# Designing a minibinder for a CBS domain-containing protein

The target is a CBS domain-containing protein from Gammaproteobacteria.

Target sequence: MDVNKVMVSNVASCRHDTKLESIALMMWDNDCGCIPVVDSENKLIGIVTDRDIAMGAALQHKPLWEMTAQSICGEREVYCCKTRDDIHRALKLMQVHEVRRLPVVDSQNKLVGIISMGDVLASAEPAKDAALPLYELAAMLHAVSAHHTVPKLSASA

Starting binder sequence: SEEEEILREAMRELLRMAYREAARLLRKHGHGELAEIVKEIMEKAEEKGEIEEMEKVTKVFIEILKAFKKGDPSEEALKKLLKELQ

Here is the predicted structure of the unmutated complex.
């Protein structure tokens, strides 16, 4: 299943010079905990989270209207997935980077959506024939174990 | 078996993920008492460690996520989903 079928495509975004106060209000207005940062061509260059804002303010001792997205996400590498990525890859990226949301970009690196852990879980469907999608999703989360091709229930079935 | 233990831990991780998302939505939408019930159900299933039970609980938590994705489910609808686990 492709990320574009699961993602939310109506995504609020900001610029590197957007004040953190404005970003916090965007989070409130959009009921979200992260705002992607884009350039003038709508290419993804960063992410600001509510945690970043809280920690940035606490550590820098500045009010939110004196701080910008650049002061928080600076030169950090940006984690994202592509519209045609499998949701399995999105879960792996969320686990590896310990994030619950990822920006989604197109082939030109332009922001087109955001995908969350909840969106991926809600897309899991019960098996109609013989497959157990939850077991497959669980096995994909453990693919870091590296030596498994297909999990089987040898004793419990 | 080693394969069954790997699957058991995989199911435990999935259970925890589904729990966290369901509890977050329940609390955000004013269902704090149901969020505590969901926590207790998750903890019992995780401690017992039976794959089939963890799968059943996980499926119910996912139904809660689907319900919130479709709209703002009533407390009665949410209680109905949880009834099978109590």
């Amino acid at each position: 299943m492709d990320v574009n079928k699961v993602m939310v495509s109506n995504v609020a975004s900001c610029r590197h010079d957007t004040k953190l106060e404005s970003i916090a209000l965007m989070m409130w207005d959009n009921d979200c905990g992260c705002i992607p940062v884009v350039d003038s061509e709508n290419k993804l260059i960063g992410i600001v989270t509510d945690r970043d804002i809280a920690m940035g303010a606490a550590l820098q001792h500045k009010p939110l209207w004196e701080m910008t997205a650049q002061s928080i996400c600076g030169e950090r590498e940006v984690y994202c997935c592509k519209t045609r990525d499998d949701i399995h890859r999105a879960l792996k990226l969320m686990q590896v980077h310990e994030v619950r949301r990822l920006p989604v970009v197109d082939s030109q690196n332009k922001l087109v959506g955001i995908i969350s852990m909840g969106d991926v879980l809600a897309s899991a469907e019960p098996a109609k024939d013989a497959a157990l999608p939850l077991y497959e999703l669980a096995a994909m989360l453990h693919a870091v174990s590296a030596h498994h091709t297909v999990p089987k229930l040898s004793a419990s079935a | 078996s080693e394969e069954e233990e790997i699957l058991r831990e995989a199911m435990r991780e999935l259970l925890r993920m589904a729990y966290r998302e369901a509890a977050r939505l329940l609390r955000k939408h004013g269902h704090g008492e149901l969020a505590e019930i969901v926590k207790e159900i998750m903890e019992k299933a995780e401690e017992k460690g039976e794959i089939e039970e963890m799968e059943k609980v996980t499926k119910v938590f996912i139904e809660i996520l689907k319900a919130f994705k479709k709209g703002d489910p009533s407390e009665e609808a949410l209680k109905k989903l949880l009834k099978e686990l109590q």

All structures and effects on binding described here are computed estimates, untested by experiment.

## Variant 1

In the binder's first helix, Ala10 rests against the target's Ala138 and His142, and Met17 against its Met117, Leu121 and Leu141. In the third helix, Ile51 grazes target Tyr135 and Leu65 meets target Leu121. What follows from changing alanine 10 to phenylalanine, methionine 17 to tryptophan, isoleucine 51 to threonine and leucine 65 to tryptophan?

Computed binding goes down, and the starting design remains the current lead. No reliable bound structure emerges. Three large rings may crowd the interface, but no single change can be blamed.

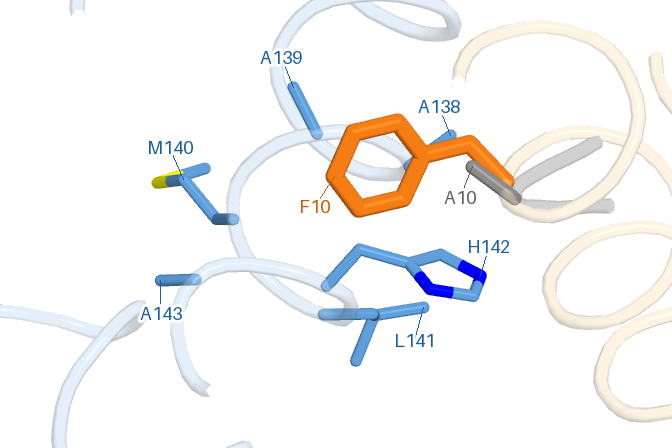
Binder alanine 10 to phenylalanine, overlaid on the earlier pose near target Ala138 and His142, with the old side chain gray, the new one orange and target residues blue. Only one of the repeated predictions is pictured each time, with dashes for its possible hydrogen bonds; the description keeps to bonds found in a majority of the models.

## Variant 2

Binder Glu9, in the first helix, lies against target His142. Does shortening it, glutamate 9 to aspartate, matter?

The change is predicted to be neutral and is not kept. Asp9 only brushes His142, and binder Glu13 also loses its packing there. However, binder Ile6 now meets that histidine and binder Thr58 reaches target Leu134, so gains may offset losses.

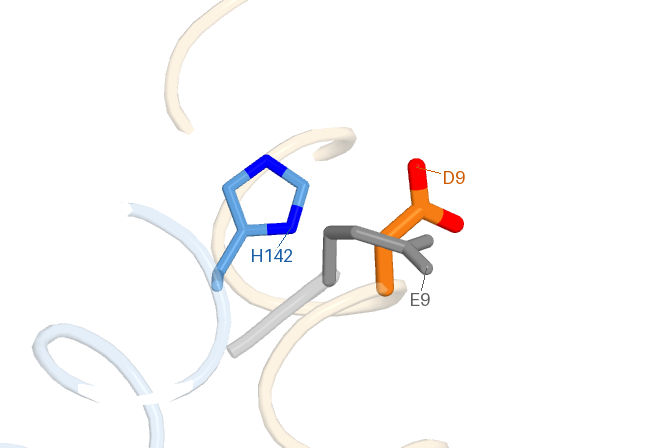
Binder glutamate 9 to aspartate, beside target His142.

## Variant 3

Binder Glu21, in the first helix, forms a salt bridge with target Arg100 and lies across target Met117, Gly118 and Leu121. Binder Leu65 also touches Leu121, while Ile6 has no steady partner. How does the binder fare with isoleucine 6 to leucine, glutamate 21 to aspartate and leucine 65 to isoleucine?

The set is predicted to be harmful and is dropped. Its placement on the target is uncertain. Although each change is conservative, altering reach and branching around Leu121 could spoil the fit.

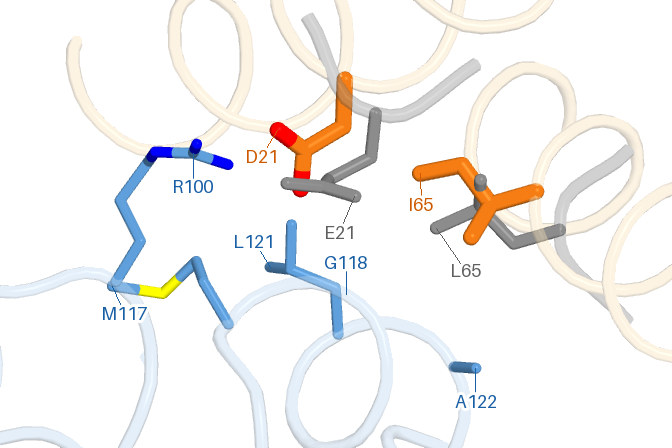
Binder glutamate 21 to aspartate and leucine 65 to isoleucine, near target Arg100, Gly118 and Leu121.

## Variant 4

Binder Glu9 and Glu13 both touch target His142, with Glu13 hydrogen-bonding to it. Beside binder Leu65, which meets target Leu121, Lys66 contacts target Ala122 and hydrogen-bonds to the backbone of Ala124. What is the effect of glutamate 9 to aspartate, glutamate 13 to lysine, leucine 65 to tyrosine and lysine 66 to leucine?

Computed binding falls, with no convincing complex, and the current lead stands. Asp9 alone is predicted to be harmless, so suspicion falls on the other changes or their combination.

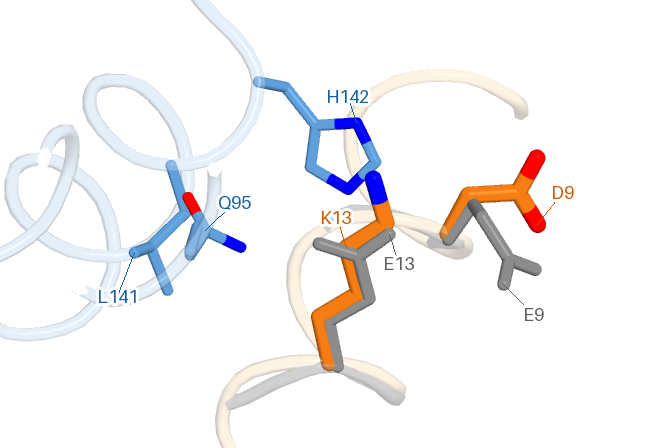
Binder glutamate 13 to lysine and glutamate 9 to aspartate, overlaid on the earlier pose near target Leu141 and His142.

## Variant 5

Binder Ala18 just reaches target Leu121, Glu13 bonds to target His142, and Lys66 meets target Ala122 and Ala124. What happens with glutamate 13 to histidine, alanine 18 to aspartate and lysine 66 to isoleucine?

These changes are predicted to be deleterious and are discarded. The model cannot place the binder with confidence. Asp18 may bring charge too near a hydrophobic patch, and the Ile66 side chain cannot donate a hydrogen bond.

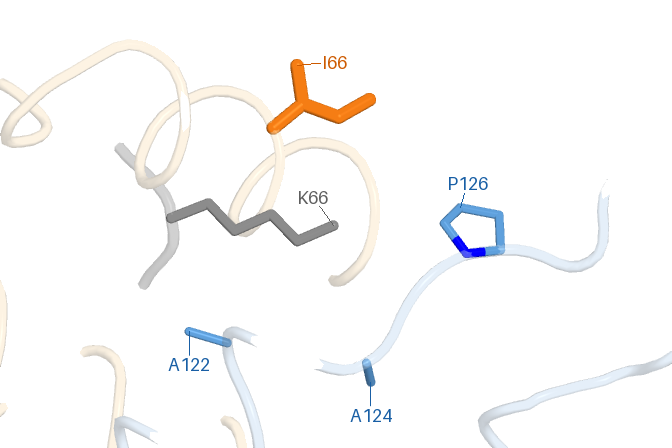
Binder lysine 66 to isoleucine, overlaid on the earlier pose near target Ala122, Ala124 and Pro126.

## Variant 6

Late in the first helix, binder Lys28 touches target Asp31 and forms a salt bridge with it. Does the same charge in a different shape, lysine 28 to arginine, make a difference?

Computed binding goes up sharply, and this variant becomes the current lead. Arg28 keeps both interactions with Asp31 and adds a hydrogen bond to the backbone of target Trp28, while binder Met17 loses contact with target Leu141. Arginine's broad guanidinium group probably helps by engaging a carboxylate and a backbone carbonyl at once.

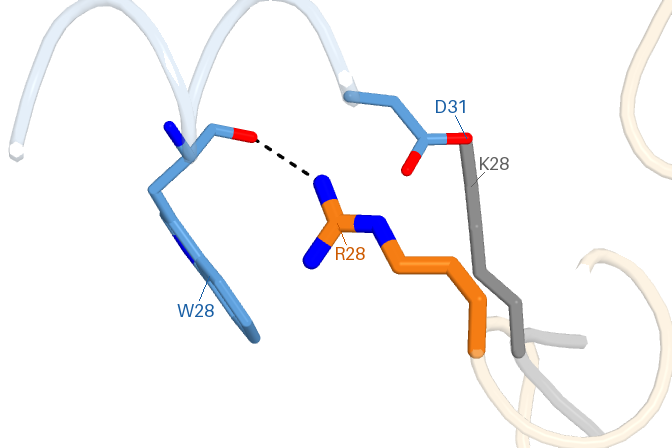
Binder lysine 28 to arginine, with target Trp28 and Asp31.

## Variant 7

In the current lead, Glu13 hydrogen-bonds to target His142, and Arg24 pairs with target Asp31 while sitting near the like charge of target Arg100. Binder Lys69, in the third helix, pairs with target Asp119. What comes of glutamate 13 to methionine, arginine 24 to lysine and lysine 69 to phenylalanine?

The combination is predicted to be very harmful and is set aside. No dependable binding arrangement appears. Phenylalanine cannot form the salt bridge to Asp119, which may be part of the cost.

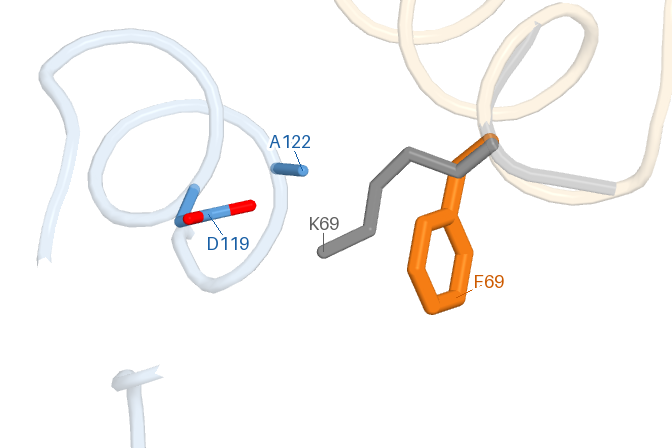
Binder lysine 69 to phenylalanine, overlaid on the earlier pose near target Asp119 and Ala122.

## Variant 8

Binder Glu13 bonds to target His142, Glu55 hydrogen-bonds to and rests on target Tyr135, and Lys66 touches target Ala122. Binder Leu25 makes no steady target contact. Where do glutamate 13 to arginine, leucine 25 to aspartate, glutamate 55 to alanine and lysine 66 to glutamine take the design?

Computed binding drops steeply, so none is retained. The complex is too uncertain for its contacts to explain why. Possibly Asp25 unsettles the binder's own fold, or Ala55 gives up useful contact.

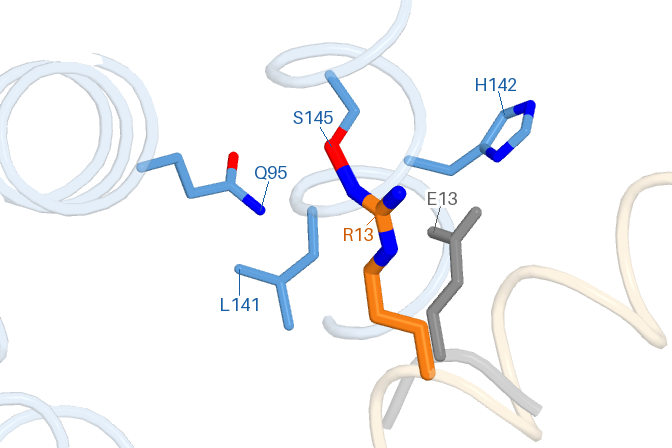
Binder glutamate 13 to arginine, near target Gln95, Leu141, His142 and Ser145.

## Variant 9

Binder Glu21 and Lys69 form salt bridges with target Arg100 and Asp119, respectively, and Glu55 bonds to target Tyr135. What is expected from glutamate 21 to glutamine, glutamate 55 to leucine and lysine 69 to histidine?

Together they are predicted to be strongly deleterious, leaving the current lead unchanged. No trustworthy pose is found. Glutamine is uncharged and histidine mostly so, making the loss of both salt bridges a plausible cause.

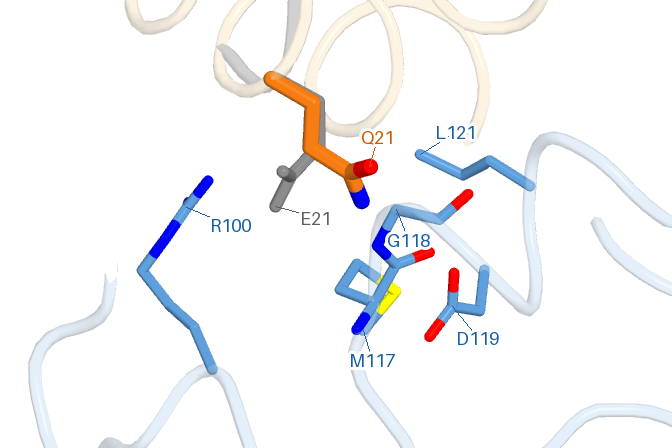
Binder glutamate 21 to glutamine, overlaid on the earlier pose near target Arg100, Met117 and Leu121.

## Variant 10

Binder Ile6 skims target His142, Glu9 rests against it, and Ile51 is in faint contact with target Tyr135. How do isoleucine 6 to tyrosine, glutamate 9 to glutamine and isoleucine 51 to valine play out?

The trio is predicted to be beneficial, and all three enter the current lead. Tyr6 and Gln9 both sit against His142. Val51 has no steady partner, and binder Glu55 loses its packing with Tyr135. Fuller coverage of the histidine by an aromatic ring may explain the gain, though that change is not isolated.

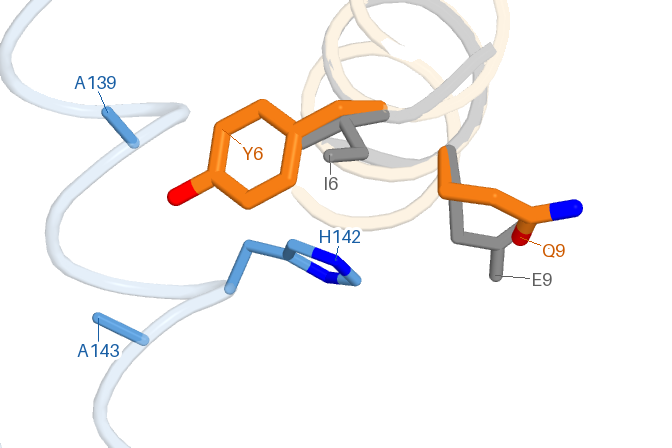
Binder isoleucine 6 to tyrosine and glutamate 9 to glutamine, near target Ala139, His142 and Ala143.

## Variant 11

Binder Tyr6 and Glu13 both contact target His142, the latter through a hydrogen bond as well. Binder Lys66 touches target Ala122 and now pairs with target Glu125. What about tyrosine 6 to tryptophan, glutamate 13 to aspartate and lysine 66 to glutamate?

Computed binding goes far down, and the variant is abandoned. Its binding mode is unresolved. Reversing the charge at position 66 could turn attraction to Glu125 into repulsion, and the other changes may disturb the fit around His142.

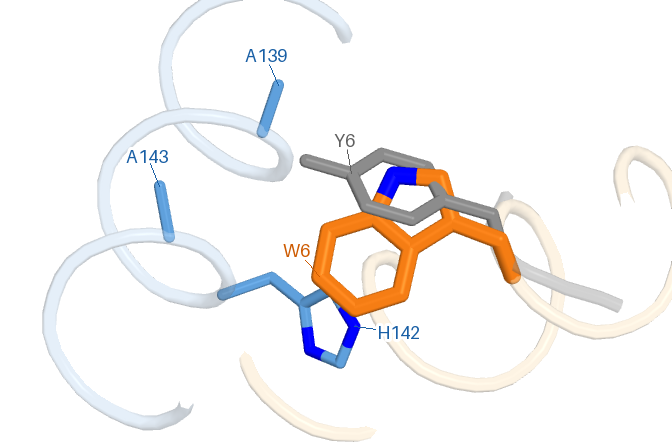
Binder tyrosine 6 to tryptophan, overlaid on the earlier pose near target Ala139, His142 and Ala143.

## Variant 12

Binder Gln9 meets target His142, Met17 meets target Met117 and Leu121, and Glu55 grazes target Leu134. Binder Glu21 pairs with target Arg100 and covers Gly118 and Leu121. How does the design respond to glutamine 9 to glutamate, methionine 17 to phenylalanine, glutamate 21 to threonine and glutamate 55 to arginine?

A large loss of computed binding rules this set out. The model settles on no credible complex. Threonine lacks glutamate's charge and reach, and a rigid ring may fit less easily than methionine.

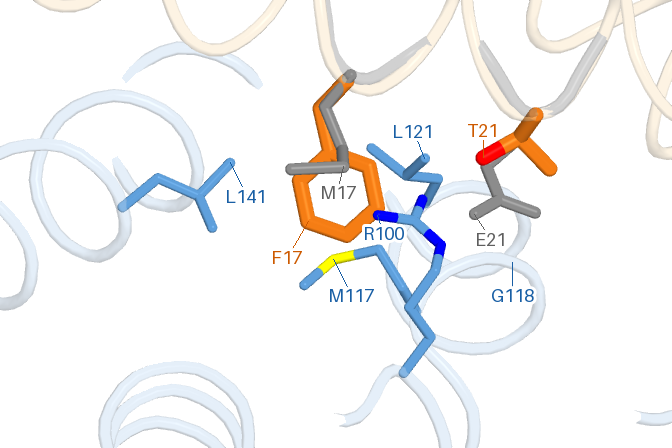
Binder methionine 17 to phenylalanine and glutamate 21 to threonine, overlaid on the earlier pose near target Arg100, Met117 and Leu121.

## Variant 13

Binder Ala10 sits against target Ala138 and His142, Lys59 against target Pro126 and Leu134, and Leu65 against target Leu121. Binder Lys66 contacts target Ala122 and Glu125. What results from alanine 10 to leucine, lysine 59 to arginine, leucine 65 to methionine and lysine 66 to isoleucine?

The changes are predicted to be highly deleterious and are not adopted. The binder's position is again in doubt. As with phenylalanine earlier, leucine may be too large for position 10, while Ile66 forfeits the salt bridge to Glu125.

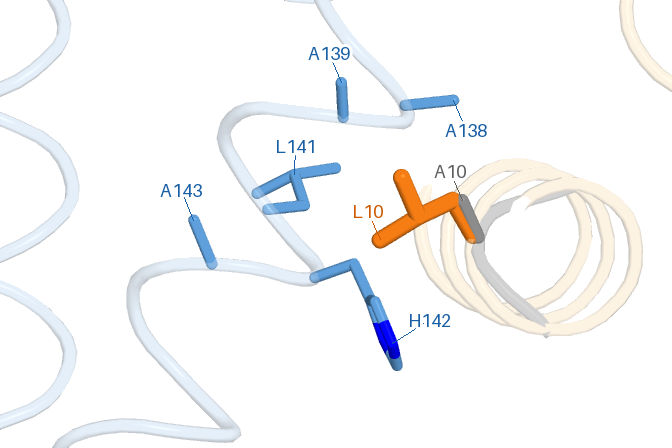
Binder alanine 10 to leucine, overlaid on the earlier pose near target Ala138, Leu141 and His142.

## Variant 14

Binder Glu21 pairs with target Arg100 and lies over target Gly118 and Leu121. What does glutamate 21 to aspartate do on its own?

Computed binding falls markedly, so Glu21 stays. Asp21 keeps the salt bridge and gains a hydrogen bond to the Gly118 backbone, and binder Glu55 regains contact with target Tyr135. Yet the shorter side chain no longer lies against Gly118 and Leu121. The site seems to need glutamate's length as well as its charge, consistent with the earlier aspartate, glutamine and threonine variants.

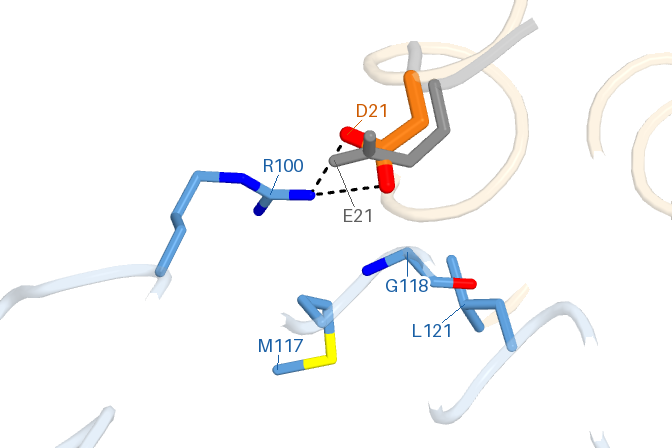
Binder glutamate 21 to aspartate, with target Arg100, Met117, Gly118 and Leu121.

## Variant 15

Binder Glu13 touches and hydrogen-bonds to target His142, while Lys66 contacts target Ala122 and pairs with Glu125. Binder His31, in a loop, and Lys83, in the fourth helix, have no steady target partners. What is the result of glutamate 13 to alanine, histidine 31 to phenylalanine, lysine 66 to arginine and lysine 83 to serine?

The group is predicted to be helpful and becomes part of the current lead. Ala13 nestles against target Leu141 and His142. Arg66 still touches Ala122 but trades the salt bridge for hydrogen bonds to the backbones of Ala122 and Ala124. Phe31 and Ser83 make no steady target contact, while binder Glu55 settles onto target Leu134 and Lys69 onto target Ala122. Closer packing and backbone bonding may both contribute, and Glu13's hydrogen bond appears dispensable.

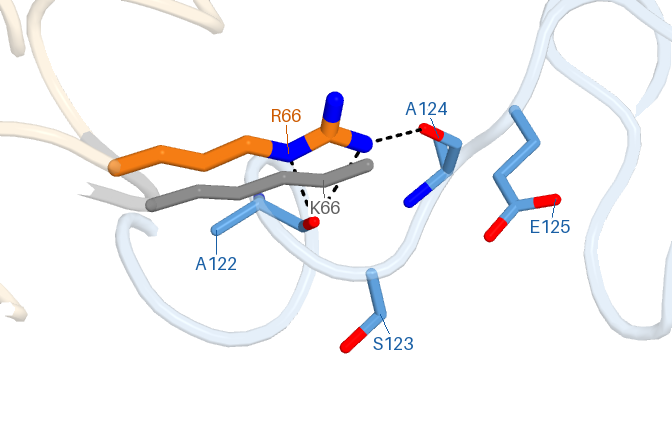
Binder lysine 66 to arginine, beside target Ala122, Ser123, Ala124 and Glu125.

## Variant 16

Binder Arg28 touches target Trp28 and Asp31, bonding to the former's backbone and pairing with the latter. Binder Ile62 brushes target Leu121, Ala122 and Leu134, and Leu65 rests on Leu121. What follows from arginine 28 to histidine, isoleucine 62 to tryptophan and leucine 65 to tryptophan?

Computed binding goes down substantially, and the current lead holds. No well-defined complex forms in the model. Histidine probably cannot match arginine's reach and charge, and two tryptophans may overfill the space by Leu121.

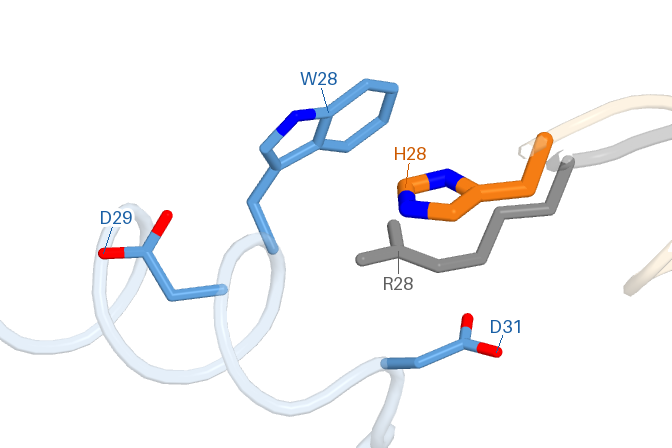
Binder arginine 28 to histidine, near target Trp28, Asp29 and Asp31.

## What the predictions favor

The best design is variant 15, which includes the changes from variants 6 and 10. Its interface is confidently modeled, and its computed binding is far above that of the start.

Final binder sequence: SEEEEYLRQAMRALLRMAYREAARLLRRHGFGELAEIVKEIMEKAEEKGEVEEMEKVTKVFIEILRAFKKGDPSEEALKKLLSELQ

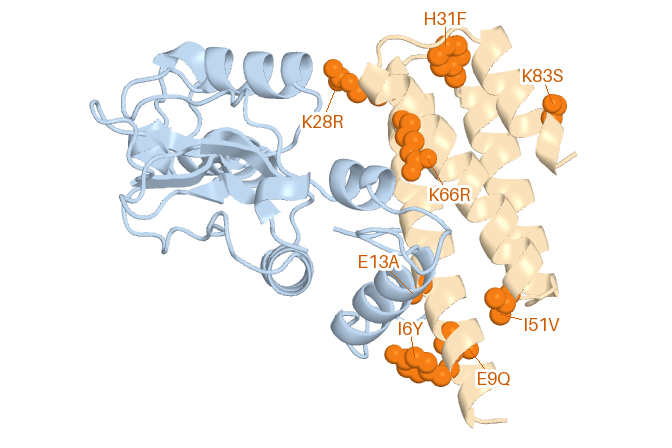
The final complex, with the target pale blue, the binder pale orange and side chains that differ from the start as orange spheres.

The predictions favor a closely fitted, mostly hydrophobic center. Binder Leu7 meets target Tyr135, and Leu14 covers target Leu134, Leu137, Ala138 and Leu141. Flexible Met17 reaches target Met117 and Leu141, while Leu65 meets target Leu121. Around target His142, the favored arrangement is aromatic Tyr6 and polar Gln9, with small alanines at binder positions 10 and 13. Binder Glu55 and Lys59 add contact with target Leu134.

At the edges, long charged side chains are favored. Single changes give the clearest evidence: arginine at binder position 28 for target Asp31 and the Trp28 backbone, and glutamate at position 21 for target Arg100 and Leu121. Binder Arg24 also pairs with Asp31, Lys69 pairs with target Asp119, and Arg66 bonds to the target backbone at Ala122 and Ala124.

The predictions argue against shortening Glu21. More tentatively, because these changes come only in groups, they disfavor larger residues at binder position 10, aromatic rings at 17, 62 and 65, replacing Leu65, and losing the charge at 21, 28, 66 or 69.